Fitting a minibinder to the oily helices of YvoF

A protein surface made mostly of hydrocarbon offers plenty to bury, but few polar groups to hold a partner in one orientation. That is the problem at this site on the putative acetyltransferase YvoF, where nonpolar side chains line helices and a loop, with a few arginines and hydroxyls among them. The structures are all models, and every gain, loss or tie in binding is computed rather than measured.

The target sequence: MRRVERHRTEPINSLWFWYKTVNPLRAVFNFIVIYTARFVPFLPLKNSMYRLTGMKVGKNVSIGLMAMFDIFFPELIEIGDNTIIGYNSTILAHEYMVKEWGKGKVVIGKDVTIGTNVTILPGVIIGNGSTVSACSLVNRDVPDYAFVGGIPIKPLK

The starting binder, 90 residues long: DIFIFFVKIMAIVIKVALKSDDNDDERQEGLQEFIEALIEFLEQLKESTDDDDRKKIIEEIQEALKRILSAIKNGDKEEAIEIVEKLLNR

This is the structural model for those sequences.
């Protein structure tokens, strides 16, 4: 299962209470930086922008254009050295639902290949040297050196 | 002008980071790294442009960023913010 810390809310859907779960000014700052970084092709600058939000980005990480990261809890996202994240992939560290919201750390190891258009849900660990095929939904941990894909992910080798 | 718009967004990011009361060593290091990476990006843009007027504008922005970086390293946030505000008013 995913490691997600959950908090029940009522009487209306949990997103209406987002300003109680994060500092609103910090969330706006994170949004501006992360959204702008989607269009930055120069990798050292792009990586420094993500780090400025509190995201942990290792050495020689390559993040493709249009990738999107959680703006509420970027500090819960960790990307190991030399990892590649493909175009338009989305990494989430939170989820809001009608009766609850949750947050969970995402750890992407070193030497990982994340394909294009991959969605990574909160609370997963993607092991070192693994490969996640394009257009996959990562809803569980990926072992070291595994090759997975699909919606949701399954072993491919 | 897309370039000037981009520079102003970067200046806003620097200004907000400077005004944060969470001035621990890790945040200061991250801001310095960001400014250094921005200077390097601008150097690559300068090398790739043939427009002398654009080159001069890039150099002026780089010099301002270097002065901001120096002020941050000296602990002079007020000087750094003043220079950032000049960038915003370009």
């Amino acid at each position: 299962m995913r490691r997600v810390e959950r908090h029940r809310t009522e009487p209306i859907n949990s997103l209406w209470f987002w300003y109680k779960t994060v500092n609103p000014l910090r969330a706006v700052f994170n949004f501006i930086v992360i959204y702008t970084a989607r269009f930055v092709p120069f990798l050292p600058l792009k990586n420094s922008m993500y780090r400025l939000t509190g995201m942990k980005v290792g050495k020689n990480v390559s993040i493709g254009l249009m990738a999107m990261f959680d703006i509420f809890f970027p500090e819960l996202i960790e990307i190991g050295d030399n990892t590649i994240i493909g175009y338009n992939s989305t990494i989430l560290a939170h989820e809001y639902m009608v009766k609850e919201w949750g947050k969970g750390k995402v750890v992407i190891g070193k030497d990982v290949t994340i394909g294009t258009n991959v969605t990574i849900l909160p609370g997963v660990i993607i092991g070192n040297g693994s490969t996640v095929s394009a257009c996959s939904l990562v809803n569980r941990d990926v072992p070291d050196y595994a090759f997975v894909g699909g919606i949701p992910i399954k072993p491919l080798k | 002008d897309i370039f000037i718009f981009f520079v102003k967004i970067m200046a806003i990011v620097i200004k907000v980071a400077l005004k944060s009361d969470d001035n621990d060593d890790e945040r200061q290091e991250g801001l310095q790294e960001f400014i250094e990476a921005l200077i390097e990006f601008l150097e690559q843009l300068k090398e790739s442009t043939d427009d002398d007027d654009r080159k001069k504008i890039i150099e002026e922005i780089q010099e301002a960023l270097k002065r901001i970086l120096s002020a941050i390293k000296n602990g002079d946030k007020e000087e750094a913010i003043e220079i950032v505000e000049k960038l915003l008013n370009r």

The binder's first helix lies against target F29, V33 and M49, while its second runs past target F42, L45, S48, R51 and L52. Each trial makes one or two swaps in the template, the best design so far. Swapped positions always belong to the binder.

1. What does I9Y do in the first helix? Computed binding goes down sharply. I9 only grazes target I32 and T36, yet with tyrosine there the model cannot place the binder reliably. The ring may be too bulky, though such light contacts explain little.

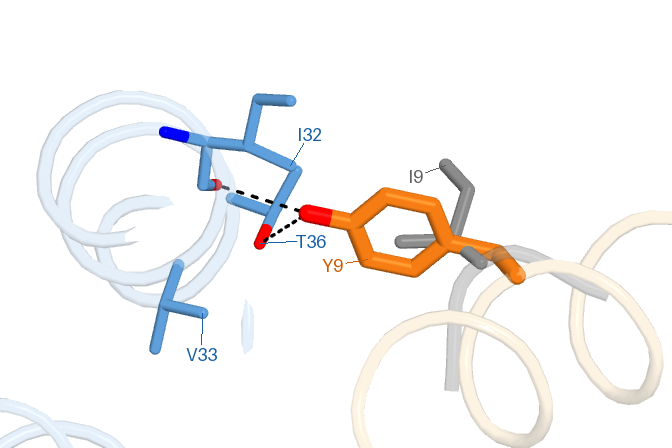
I9Y beside target I32, V33 and T36, with the old side chain in gray, the new one in orange and the target's residues in blue. In every panel, a dashed line is a polar contact in that particular model; the text follows the consensus of the predictions, so the two can differ.

2. How does F6M/E33M fare? The predicted effect is strongly negative. F6 brushes target V40 and L45, while E33 rests on target S48 and forms a salt bridge with R51. The methionines remove a ring and a charge together, and no dependable complex emerges to show which matters.

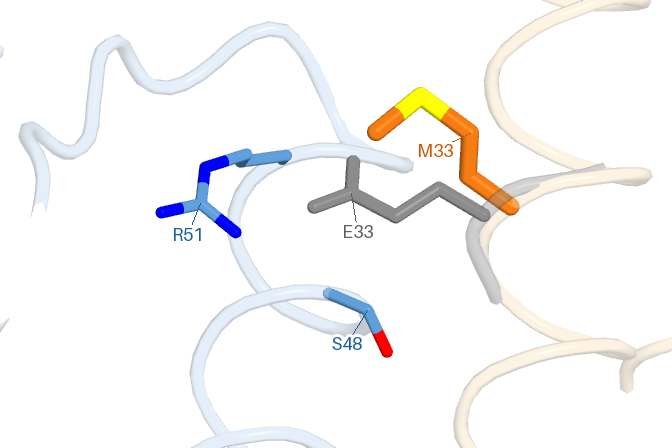
E33M with target S48 and R51.

3. What about R27Q/F34R in the second helix? The pair is expected to reduce affinity greatly, and the binding geometry becomes uncertain. Glutamine removes a positive charge near target R26, but arginine replaces a ring nestled among target L45, M49 and L52. Charge in that greasy patch is the likelier culprit, though this trial cannot separate the swaps.

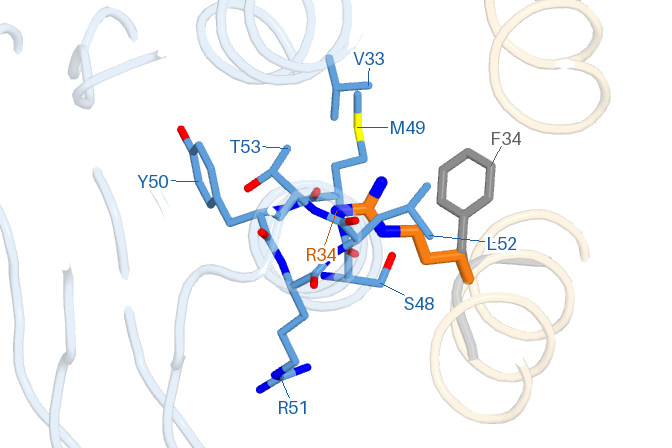
F34R, laid onto the earlier design's pose, with target residues including S48, M49 and L52.

4. Does E33D/L38F change anything? It is predicted to be tolerated, with no real gain, so the template stays. The shorter aspartate loses the salt bridge to target R51 and hardly reaches S48. F38 sits on target L45 as leucine did, and binder F6 settles against target V40. The bridge looks dispensable, at least in this combination.

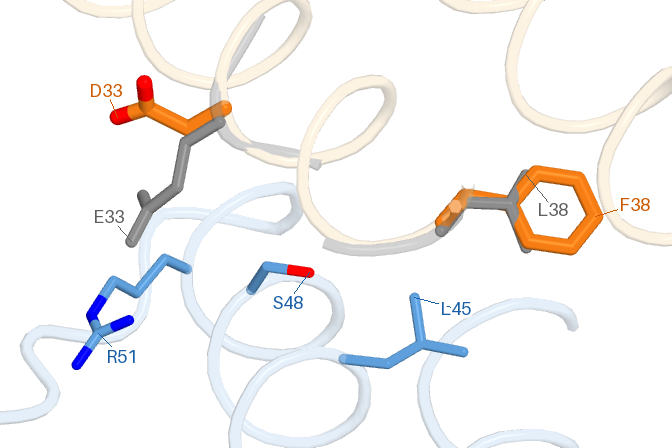
E33D and L38F with target L45, S48 and R51.

5. Where does L31Q/E40R lead? Computed binding goes down. In the template, L31 covers target L52 and E40 leans on target F42, whereas the variant has no trustworthy placement. Either the more polar side chain at 31 or the charge reversal at 40 could be responsible.

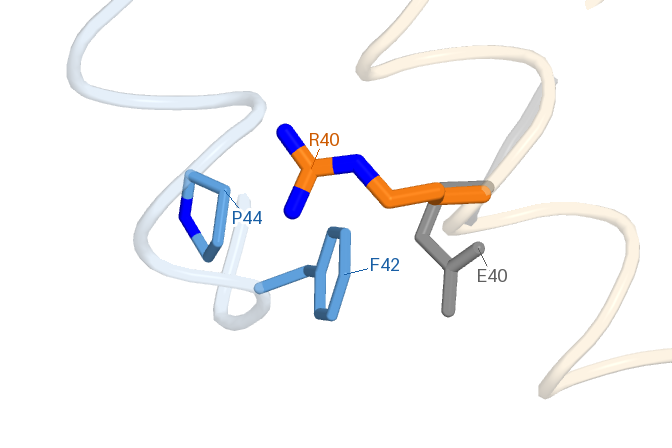
E40R with target F42 and P44.

6. And E40Q on its own? Predicted binding is essentially unchanged. Glutamine lies against target F42 just as glutamate does, suggesting that this contact needs no negative charge. The template keeps E40.

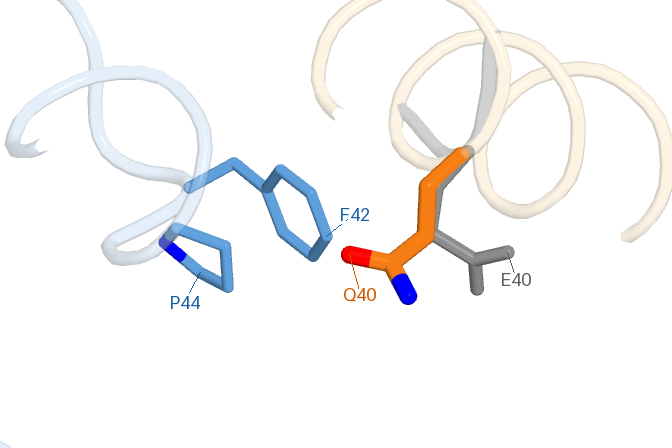
E40Q with target F42 and P44.

7. What happens with V16N/E33S? The combination is predicted to be severely damaging, and the model finds no convincing arrangement. Asparagine puts a polar amide where valine meets target F29, and serine is too short to replace glutamate's link to target R51. Since trial 4 loses that link harmlessly, suspicion falls on V16N, although aspartate there retains a charge that serine lacks.

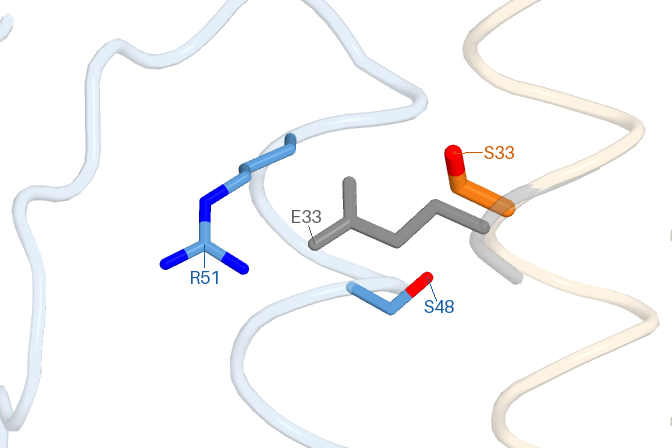
E33S with target S48 and R51.

8. How is V13Y/E33W received? The predicted effect is heavily negative. V13 fits against target F29 and V33, and E33 against target S48 and R51. Large rings at either spot could hold the helices off the surface, but without a reliable structure that remains a guess.

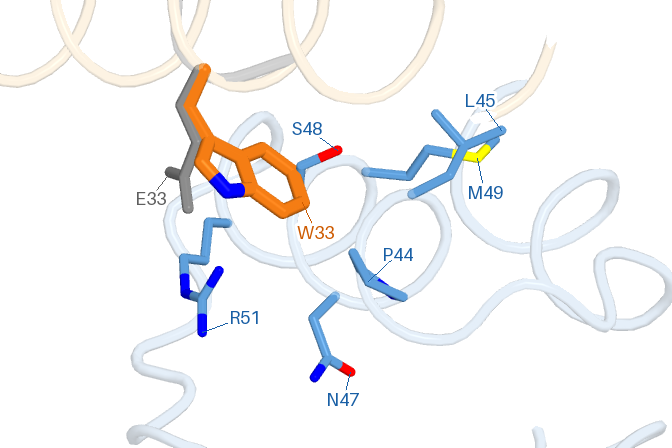
E33W, laid onto the earlier design's pose, with target residues including L45, S48 and R51.

9. What does an added hydroxyl do in F41Y? It is expected to enhance affinity substantially, and the variant becomes the template. Tyrosine keeps the phenylalanine's contacts with target F42 and L45 and also reaches target P41. Aromatic rings pair well with proline, so fuller coverage of this loop may explain the gain. No new hydrogen bond is apparent.

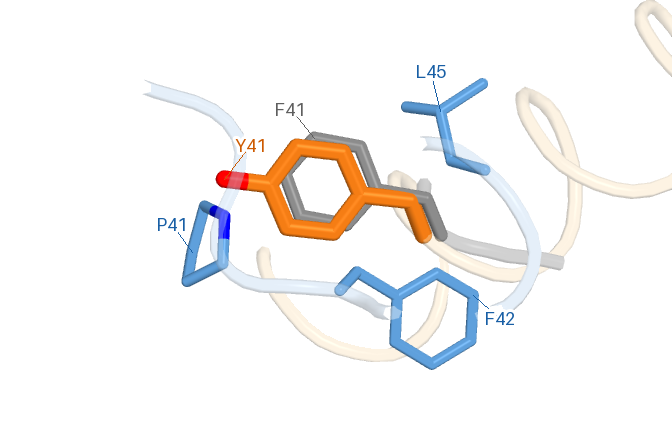
F41Y with target P41, F42 and L45.

10. What comes of A37N/E40A? Computed binding goes up, and both swaps join Y41 in the template. Where A37 simply touches target L45, N37 also lies against target P44 and hydrogen-bonds to its backbone and to target S48. A40 still meets target F42. An amide with matched partners could help fix the helix in place, but neither swap is tested alone.

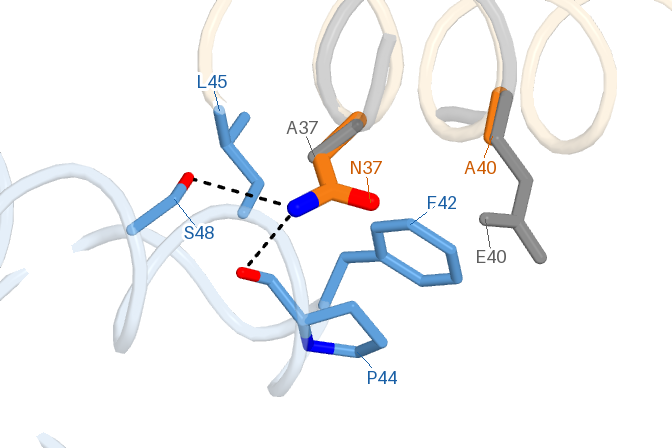
A37N and E40A with target F42, P44, L45 and S48.

11. What is the effect of F34S? Computed binding drops steeply. Serine hydrogen-bonds to target S48 and its backbone, but gives up the ring's packing against target L45, M49 and L52. The new bonds apparently cannot repay that loss. With trial 3, this argues for a large nonpolar residue here.

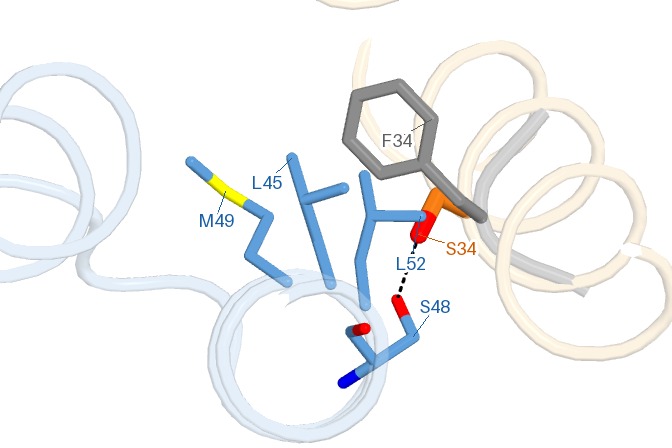
F34S with target L45, S48, M49 and L52.

12. Does S20R, in a binder loop, matter? The predicted effect is neutral, and the swap is not kept. Serine has no lasting contact with the target, while arginine brings its charge near target R26. Water may screen the repulsion at this edge of the site.

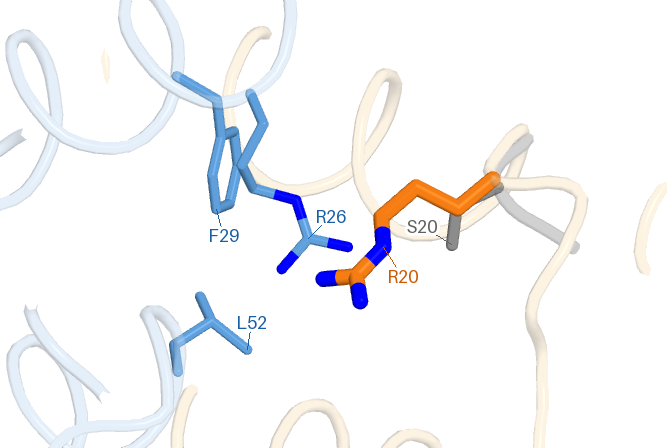
S20R with target R26, F29 and L52.

13. What about the slightly larger side chain of V13I? Computed binding holds level, so valine stays. Isoleucine meets the same target residues, F29 and V33, while binder F6 loses its contact with target T36. There seems to be room for another carbon, but no net reward.

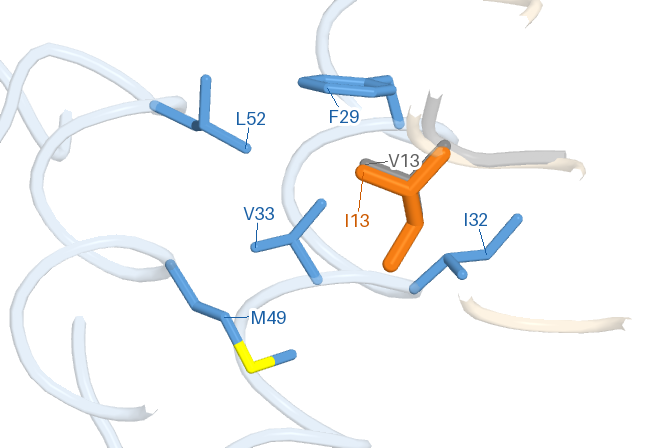
V13I with target residues including F29, I32 and V33.

14. How does L38F behave by itself? It is predicted to be tolerated without improving on the template, and is set aside. The ring takes over leucine's contact with target L45. Binder F6 picks up target V40 and binder M10 picks up target T36, but a longer contact list need not mean a better design.

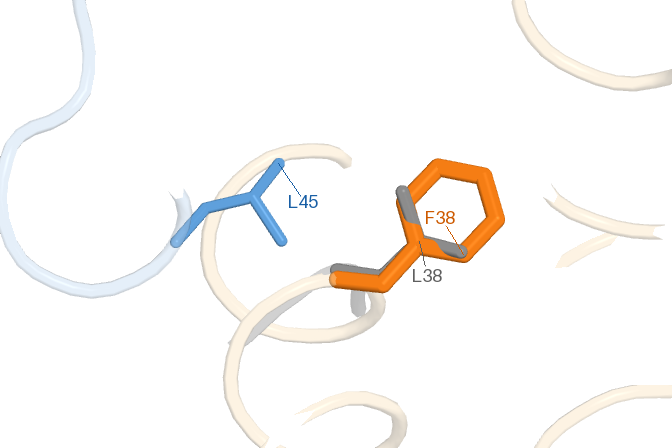
L38F with target L45.

15. What follows from Y41R? The swap is expected to reduce affinity markedly. Arginine still lies along target F42 and L45 but no longer reaches P41. Elsewhere, binder F6 leaves target T36, and a new salt bridge from binder D22 to target R26 fails to compensate. A flexible, charged chain is probably a poor substitute for a ring on this nonpolar surface.

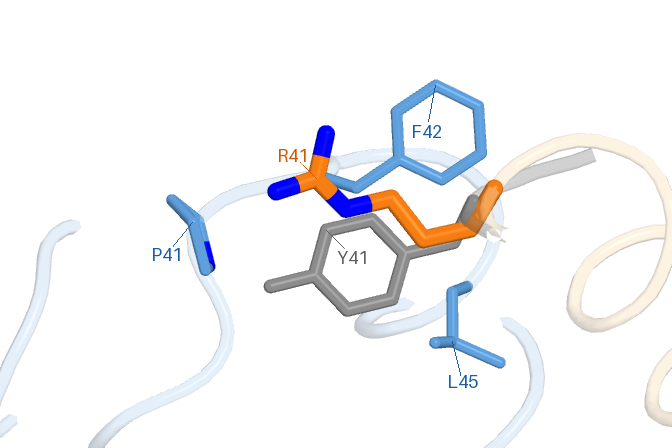
Y41R with target P41, F42 and L45.

16. What does G30L do in the second helix? It is predicted to be advantageous, and enters the template. Glycine scarcely touches target L52, whereas leucine rests against target R51, plausibly on the hydrocarbon part of its side chain. Leucine also favors helices more than glycine does, which may contribute.

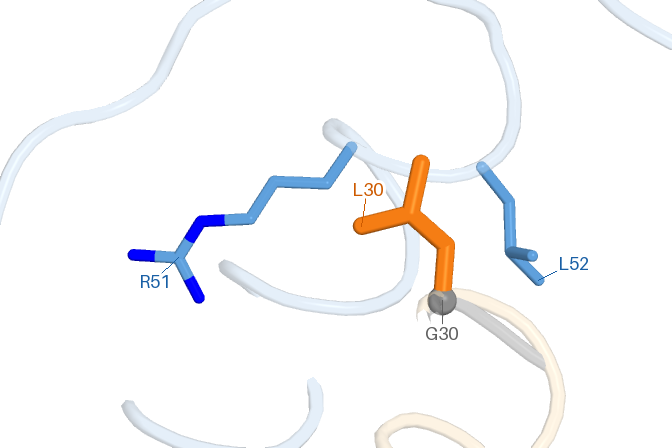
G30L with target R51 and L52.

17. How does S20R fare on this updated template? Computed binding again stays about the same. Arginine replaces a serine with no steady partner and approaches the like charge of target R26, gaining no useful contact. Serine remains.

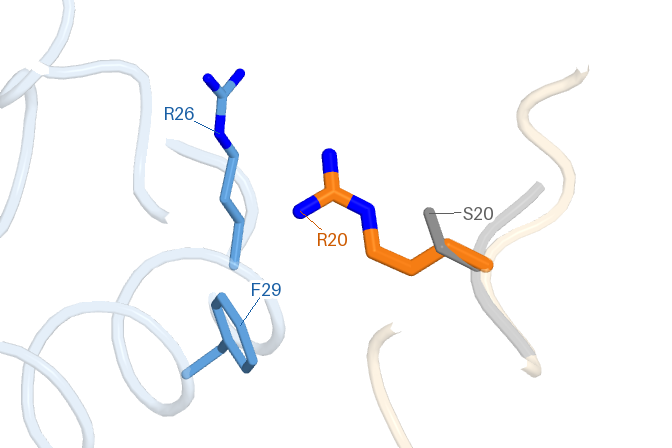
S20R with target R26 and F29.

The best design carries G30L/A37N/E40A/F41Y. Its predicted binding is far better than that of the starting binder, and its interface is modelled with confidence.

Its sequence: DIFIFFVKIMAIVIKVALKSDDNDDERQELLQEFIENLIAYLEQLKESTDDDDRKKIIEEIQEALKRILSAIKNGDKEEAIEIVEKLLNR

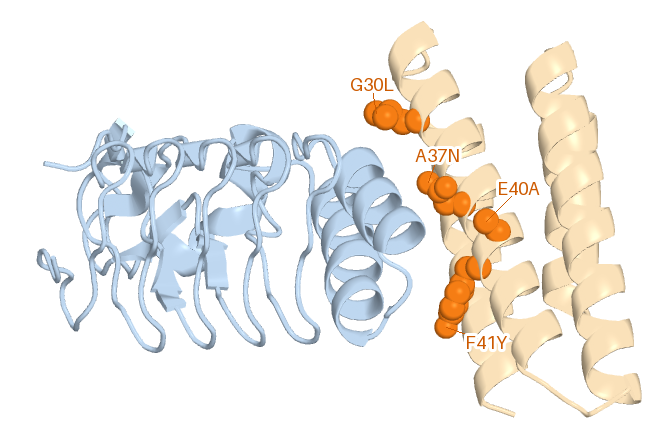
The final complex, with the target in pale blue, the binder in pale orange and side chains that differ from the start as orange spheres.

For this target, the predictions favor a nonpolar core with carefully placed polar groups. The clearest preferences are phenylalanine at binder position 34, over target L45, M49 and L52, and tyrosine at 41, across target P41, F42 and L45. They also favor leucine at 30 against target R51, and asparagine at 37, bonding to target P44 and S48, together with alanine at 40.

On the first helix, the modelled interface rests on binder M10 against target M49 and on compact aliphatic residues at 13 and 16 against target F29. Valine or isoleucine serves at 13, and leucine or phenylalanine at 38. An acid at 33 is the cautious choice, since every variant without one fares badly, though always alongside another swap. The predictions advise against tyrosine at 9, arginine at 41, and trading the ring at 34 for a small polar side chain, even one that makes hydrogen bonds.